# Side-chain swaps in a nanobody against a PqqA binding protein

The target is a PqqA binding protein from Gammaproteobacteria.

Target sequence: MIENHHIINIAPLHRFQWEEAQQCFVILYPEGMVQLNPTAGEILRRCDGQRCVTDIVRDLQNTFPEGGNAIAADVSDFLEAAQEHGWISIK

Starting nanobody (VHH, 123 residues): QVKLEESGGGSVQAGGSLRLSCAASGHDLKFYTMGWFRQVPGKEREGVARIRLRTGSTWYADSVRDRFTISQDNAKNTVYLQMNSLKLEDTAIYYCTLWRSVPLTRGEGPPVWGQGTQVTVSS

A model of the two together, with the target as the first chain:
């Protein structure tokens, strides 16, 4: 279970980047590519191995102030799902 | 494909109560949100209440706060909307809706909508 103090990184053998041809963020891995929803991309770009969950939420709230308190819940749901998919790891 | 089965609508006098139910067929819905939108003919749909199935976290439109309560029975993949102190302006078609709480991939499908349940509040 992911907790607020956990530092989030992109999982080993996965690479997060912007893909100009597709106009979306992607995760690359040895067997393929995942094209990300814009919201997923914004959360994952902050999963840098330096920010904890609290920092990710705070940065997103500063960037998208209209999201308010819903951002914390969105980040929590997303990170749990991303971990189940193997896209992220806890440092 | 997930299907939604709605029940519980009808007619009631102002000040009365109704309870809507919505059951989702399928499994592994923990990263989904369920809730209701409503629509008065000729107007845009508006969100009424929703609940995140993983956490039970709820949201309510200001117009229904403290009168409506959304709840879940995870064992049955079912959500309920308890509507108390009903007003004339609550008359609308109520649509149960299911969507992923946070989309993951590009091109993820649209929300799933129920067929709609008429709620009529009379004086």

Every structure and binding outcome here is predicted, not measured. Numbering runs sequentially along each chain, with no antibody scheme.

The nanobody's CDR1 and CDR2 face an acidic target helix. Its Lys30 forms a salt bridge with target Glu84, Arg52 with Asp74 and Asp77, and Arg54 with Asp77, while Phe31 lies against the same helix. In CDR3, Val102 and Leu104 meet a hydrophobic patch around target Phe78, and Leu104 and Arg106 make backbone hydrogen bonds with target Asn37 and Gln35, respectively. This design is the first lead.

## 1. K30R and T55K

In terms of predicted binding, K30R with T55K is a step back from the current lead. Arg30 keeps the salt bridge to target Glu84. In CDR2, Thr55 grazed target Asp77, and Lys55 only grazes Ser76. The added charge finds no partner, and binder Ser101 loses its packing against target Asp77.

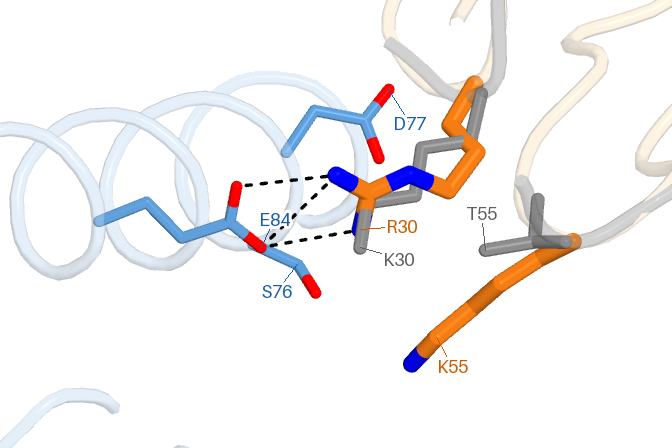
K30R and T55K near target Ser76, Asp77 and Glu84, with old side chains gray, new ones orange and target residues blue. Each close-up shows one of several predicted models, with close polar atoms joined by dashes; the discussion ignores those that don't recur across predictions.

## 2. R52N and R106S

The R52N and R106S swaps severely compromise predicted affinity. Arg52 bridged target Asp74 and Asp77, while Arg106 lay against target Cys24 and hydrogen-bonded to Gln35 and the Gln22 backbone. Short, neutral replacements probably cannot do this work, though no reliable pose emerges to check.

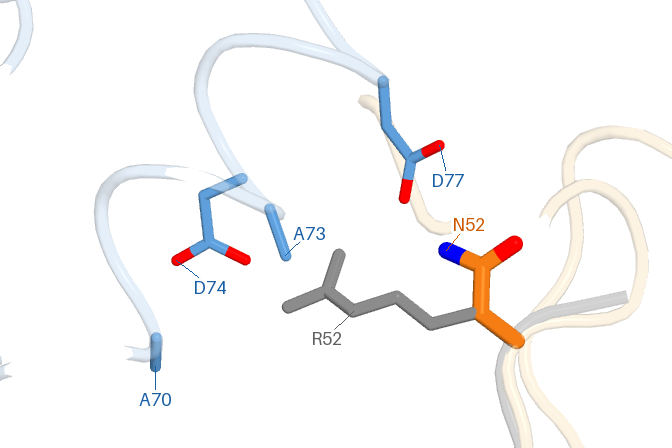
R52N, laid onto the earlier design's pose, with target Ala70, Ala73, Asp74 and Asp77.

## 3. R52M and P103V

Relative to the current lead, R52M with P103V is expected to bind far worse. The complex cannot be placed with confidence. Methionine is long but uncharged, so lost salt bridges are a plausible cause, although replacing Pro103, which rested on target Asn37, may also matter.

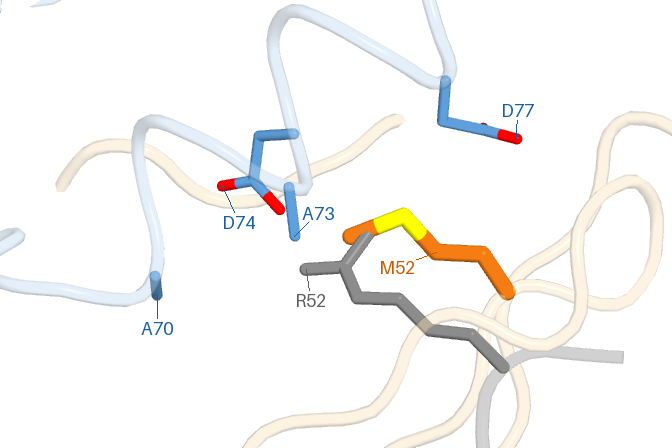
R52M with target Ala70, Ala73, Asp74 and Asp77.

## 4. P103S and L104M

For P103S with L104M, predicted affinity is about flat, and the lead stays. Ser103 still rests on target Asn37. Met104 keeps leucine's backbone bond and its contacts with target Phe78, Ala81, His85 and Trp87, adding Ala82, while binder Thr105 settles against target Val34. The patch seems to accept another flexible hydrophobic side chain.

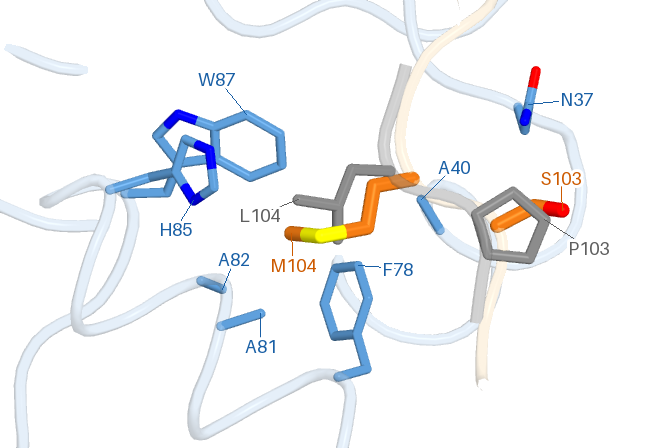
L104M and P103S with target Asn37, Ala40, Phe78, Ala81, Ala82, His85 and Trp87.

## 5. T105F and P110E

The pair T105F and P110E outperforms the current lead in prediction, and both CDR3 swaps carry forward. Thr105 only brushed the target, whereas Phe105 packs against its Val34, His85 and Trp87. Position 110 has no lasting contact before or after, so the ring's nonpolar packing is the likelier explanation, though it is not tested alone.

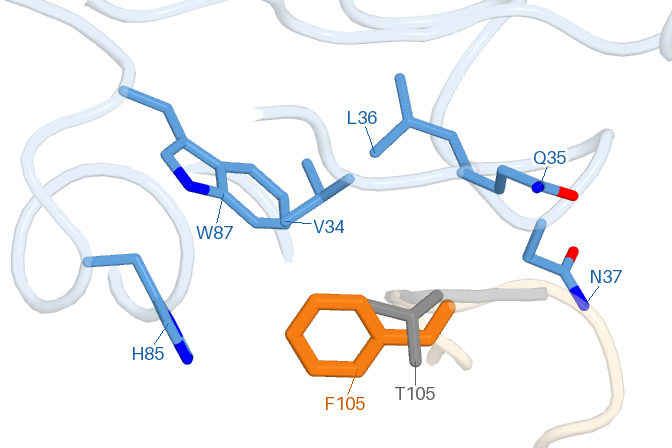
T105F with target Val34, Gln35, Leu36, Asn37, His85 and Trp87.

## 6. T33I and W99E

Modelled with the target, the T33I and W99E variant is a stronger binder and becomes the current lead. Neither old residue made steady contact. Now Ile33 in CDR1 just reaches target Asp74, and Glu99 in CDR3 remains unengaged.

Nearby, binder Phe31 and Arg52 gain packing on target Asp77, and Ser101 gains a hydrogen bond to it, while Arg54 loses packing on target Glu80. The swaps may act indirectly, by reseating the loops.

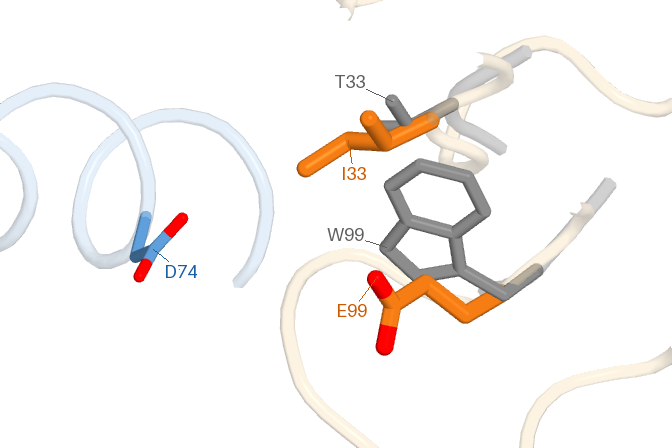
T33I and W99E with target Asp74.

## 7. F31Y and F105I

In predicted binding, F31Y with F105I falls behind the current lead. Tyr31 keeps phenylalanine's packing and adds a hydrogen bond to target Glu84. In the lead, Phe105 rests on target Val34 and Trp87; Ile105 keeps only Trp87, and binder Leu104 loses target His85. The lost packing may outweigh the new bond.

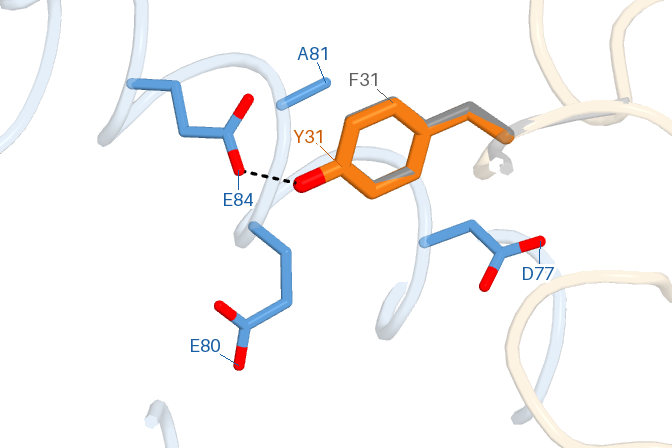
F31Y with target Asp77, Glu80, Ala81 and Glu84.

## 8. F105T and P111I

The F105T and P111I swaps lower predicted affinity. Back as threonine, position 105 merely skims target Val34 through Asn37, and binder Leu104 again loses target His85. Position 111 in CDR3 makes no stable contact either way, which supports a role for the ring at 105.

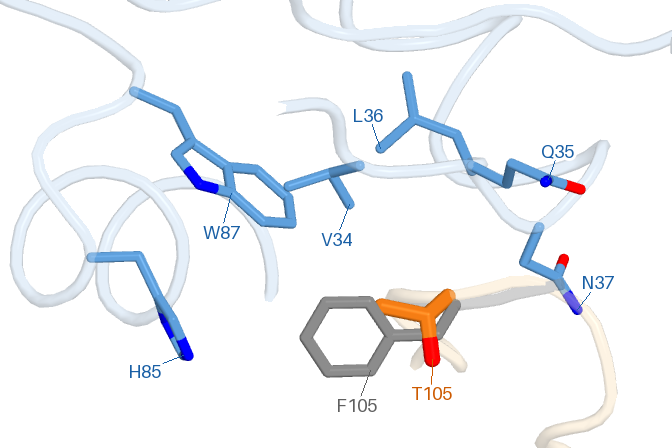
F105T with target Val34, Gln35, Leu36, Asn37, His85 and Trp87.

## 9. R52Y and S101T

Compared with the current lead, R52Y with S101T is predicted to bind worse. Tyr52 stays against target Ala73 but trades the salt bridges to Asp74 and Asp77 for a hydrogen bond to Asp74. Thr101 preserves serine's bond to target Asp77 and adds packing on Asp74. A neutral donor seems a poor substitute for charge here.

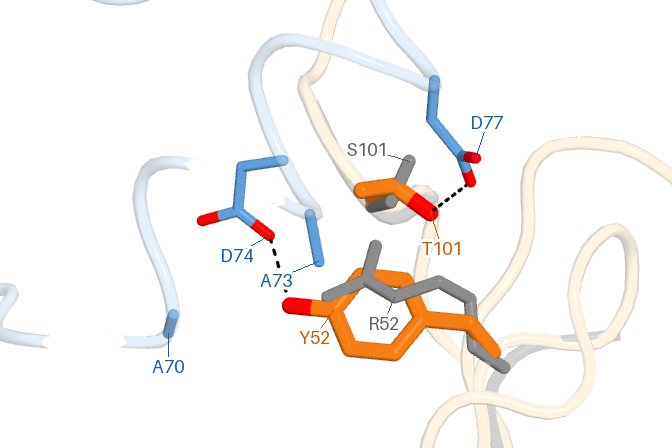
R52Y and S101T with target Ala70, Ala73, Asp74 and Asp77.

## 10. R54Y and V102F

For R54Y with V102F, computed affinity is sharply down, and the pose is uncertain. Arg54 bonded to target Ser76 and Asp77, and Val102 nestled among target Thr39, Ile43, Asp74 and Phe78. Tyrosine cannot supply the salt bridge, and phenylalanine may overfill valine's space; either could be responsible.

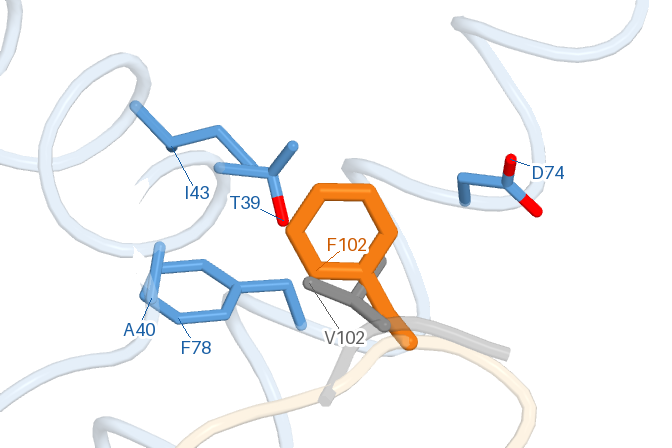
V102F with target Thr39, Ala40, Ile43, Asp74 and Phe78.

## 11. F31P and L104K

The pair F31P and L104K greatly underperforms the current lead in prediction, with no dependable pose. Proline removes the ring that lay along target Asp77, Glu80, Ala81 and Glu84, and may distort CDR1. Lysine would put a charge where Leu104 met target Phe78, His85 and Trp87, probably a costly burial.

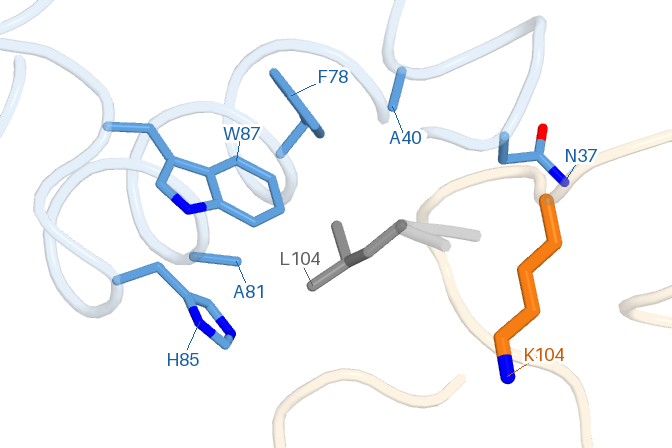
L104K, laid onto the earlier design's pose, with target Asn37, Ala40, Phe78, Ala81, His85 and Trp87.

## 12. R100P and F105V

Modelled in complex, the R100P and F105V variant is a weaker binder than the current lead. Proline gives up only Arg100's glancing contact with target Ala81, though it could constrain CDR3. Val105 loses the ring's packing on target Val34 and Trp87, and binder Leu104 slips off target His85, as with the other small replacements at 105.

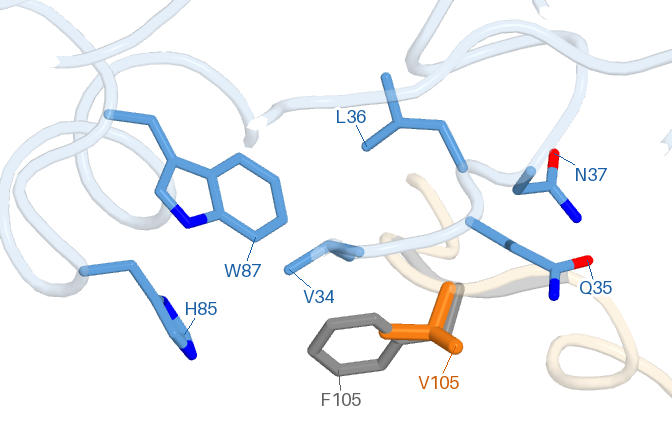
F105V with target Val34, Gln35, Leu36, Asn37, His85 and Trp87.

## 13. F31R and R52Y

In terms of predicted binding, F31R with R52Y is a large step backward. Arg31 gains a salt bridge to target Glu84 but loses packing on Glu80 and Glu84. Tyr52 hydrogen-bonds to target Asp74 and the Ala70 backbone in place of arginine's salt bridges. New charge at 31 apparently cannot repay these losses.

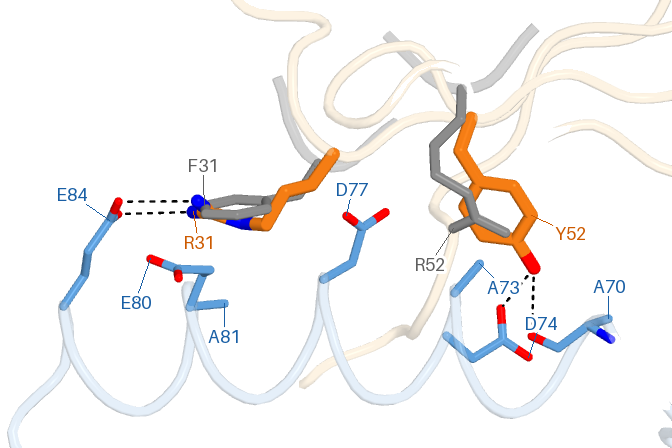
R52Y and F31R with target Ala70, Ala73, Asp74, Asp77, Glu80, Ala81 and Glu84.

## 14. R54N and F105T

The R54N and F105T swaps cut predicted affinity steeply. Asn54 hydrogen-bonds to target Asp77 but lacks arginine's salt bridge and its bond to Ser76. Thr105 touches the target only lightly, and binder Arg52 loses packing on target Asp77. The drop exceeds that of variant 8, which shares F105T, suggesting that Arg54 matters too.

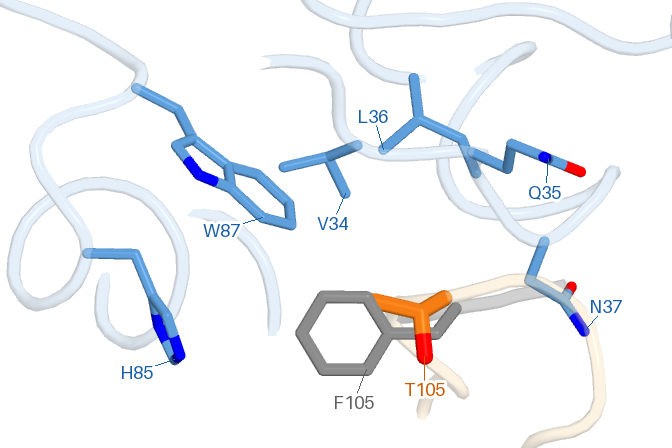
F105T with target Val34, Gln35, Leu36, Asn37, His85 and Trp87.

## 15. S101A and L104V

Relative to the current lead, S101A with L104V is expected to bind worse. Ala101 lacks the hydroxyl that bonded to target Asp77. Val104 holds target Asn37, Phe78 and Trp87 but cedes His85 to binder Phe105. Binder Phe31 and Val102 also lose packing on target Asp77 and Ile43, respectively, suggesting a looser fit.

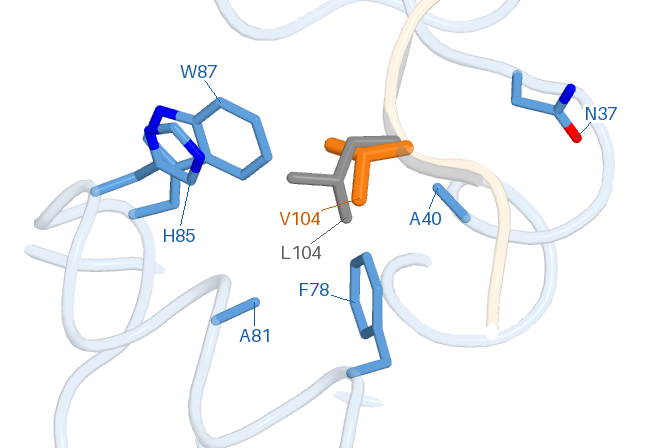
L104V with target Asn37, Ala40, Phe78, Ala81, His85 and Trp87.

## 16. R100W and L104V

For R100W with L104V, predicted affinity is far below the current lead's. Val104 again leaves target His85 to binder Phe105, and Trp100 finds no steady partner where arginine grazed target Ala81. The contacts do not explain so large a drop.

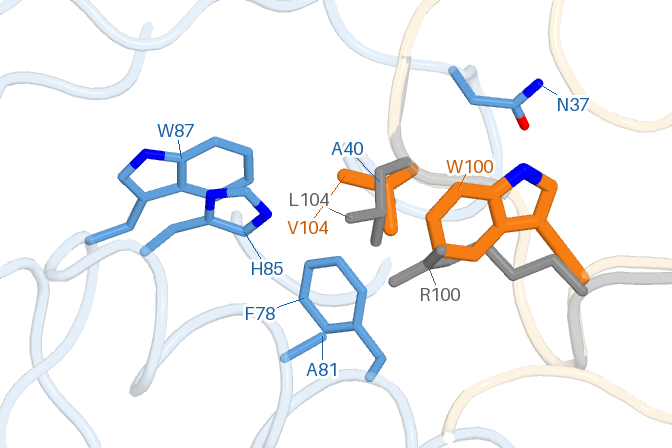
L104V and R100W with target Asn37, Ala40, Phe78, Ala81, His85 and Trp87.

## The final design

Variant 6 is the best overall. It carries T33I, W99E, T105F and P110E, has a confidently modelled interface, and is predicted to bind far better than the start.

Final sequence: QVKLEESGGGSVQAGGSLRLSCAASGHDLKFYIMGWFRQVPGKEREGVARIRLRTGSTWYADSVRDRFTISQDNAKNTVYLQMNSLKLEDTAIYYCTLERSVPLFRGEGEPVWGQGTQVTVSS

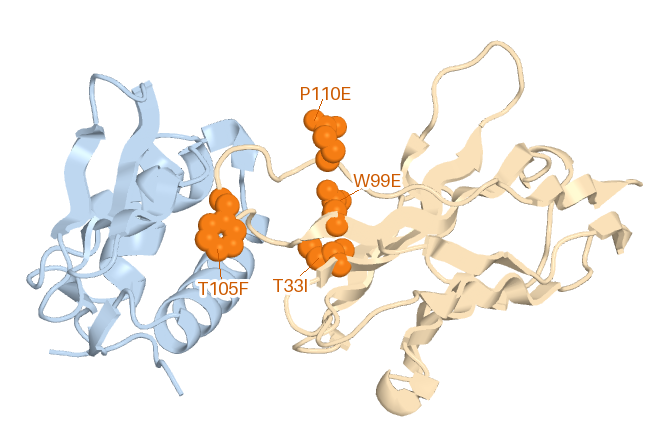
The final complex, with the target pale blue, the binder pale orange and side chains that differ from the start as orange spheres.

## What this target wants

Along the target's acidic helix, the predictions favor binder arginines at 52 and 54, a hydroxyl at 101 to meet target Asp77, and phenylalanine at 31. At the hydrophobic patch, they favor a compact valine at binder position 102, leucine or possibly methionine at 104, and an aromatic ring at 105. The best design also keeps Lys30 paired with target Glu84 and Arg106 bonded to target Gln35, and its Ile33 and Glu99 appear, as a pair, to help indirectly.

The predictions disfavor variants that neutralize binder position 52 or 54, enlarge 102, shorten or charge 104, or shrink 105. Because every swap came with a partner, these single-position preferences remain inferences.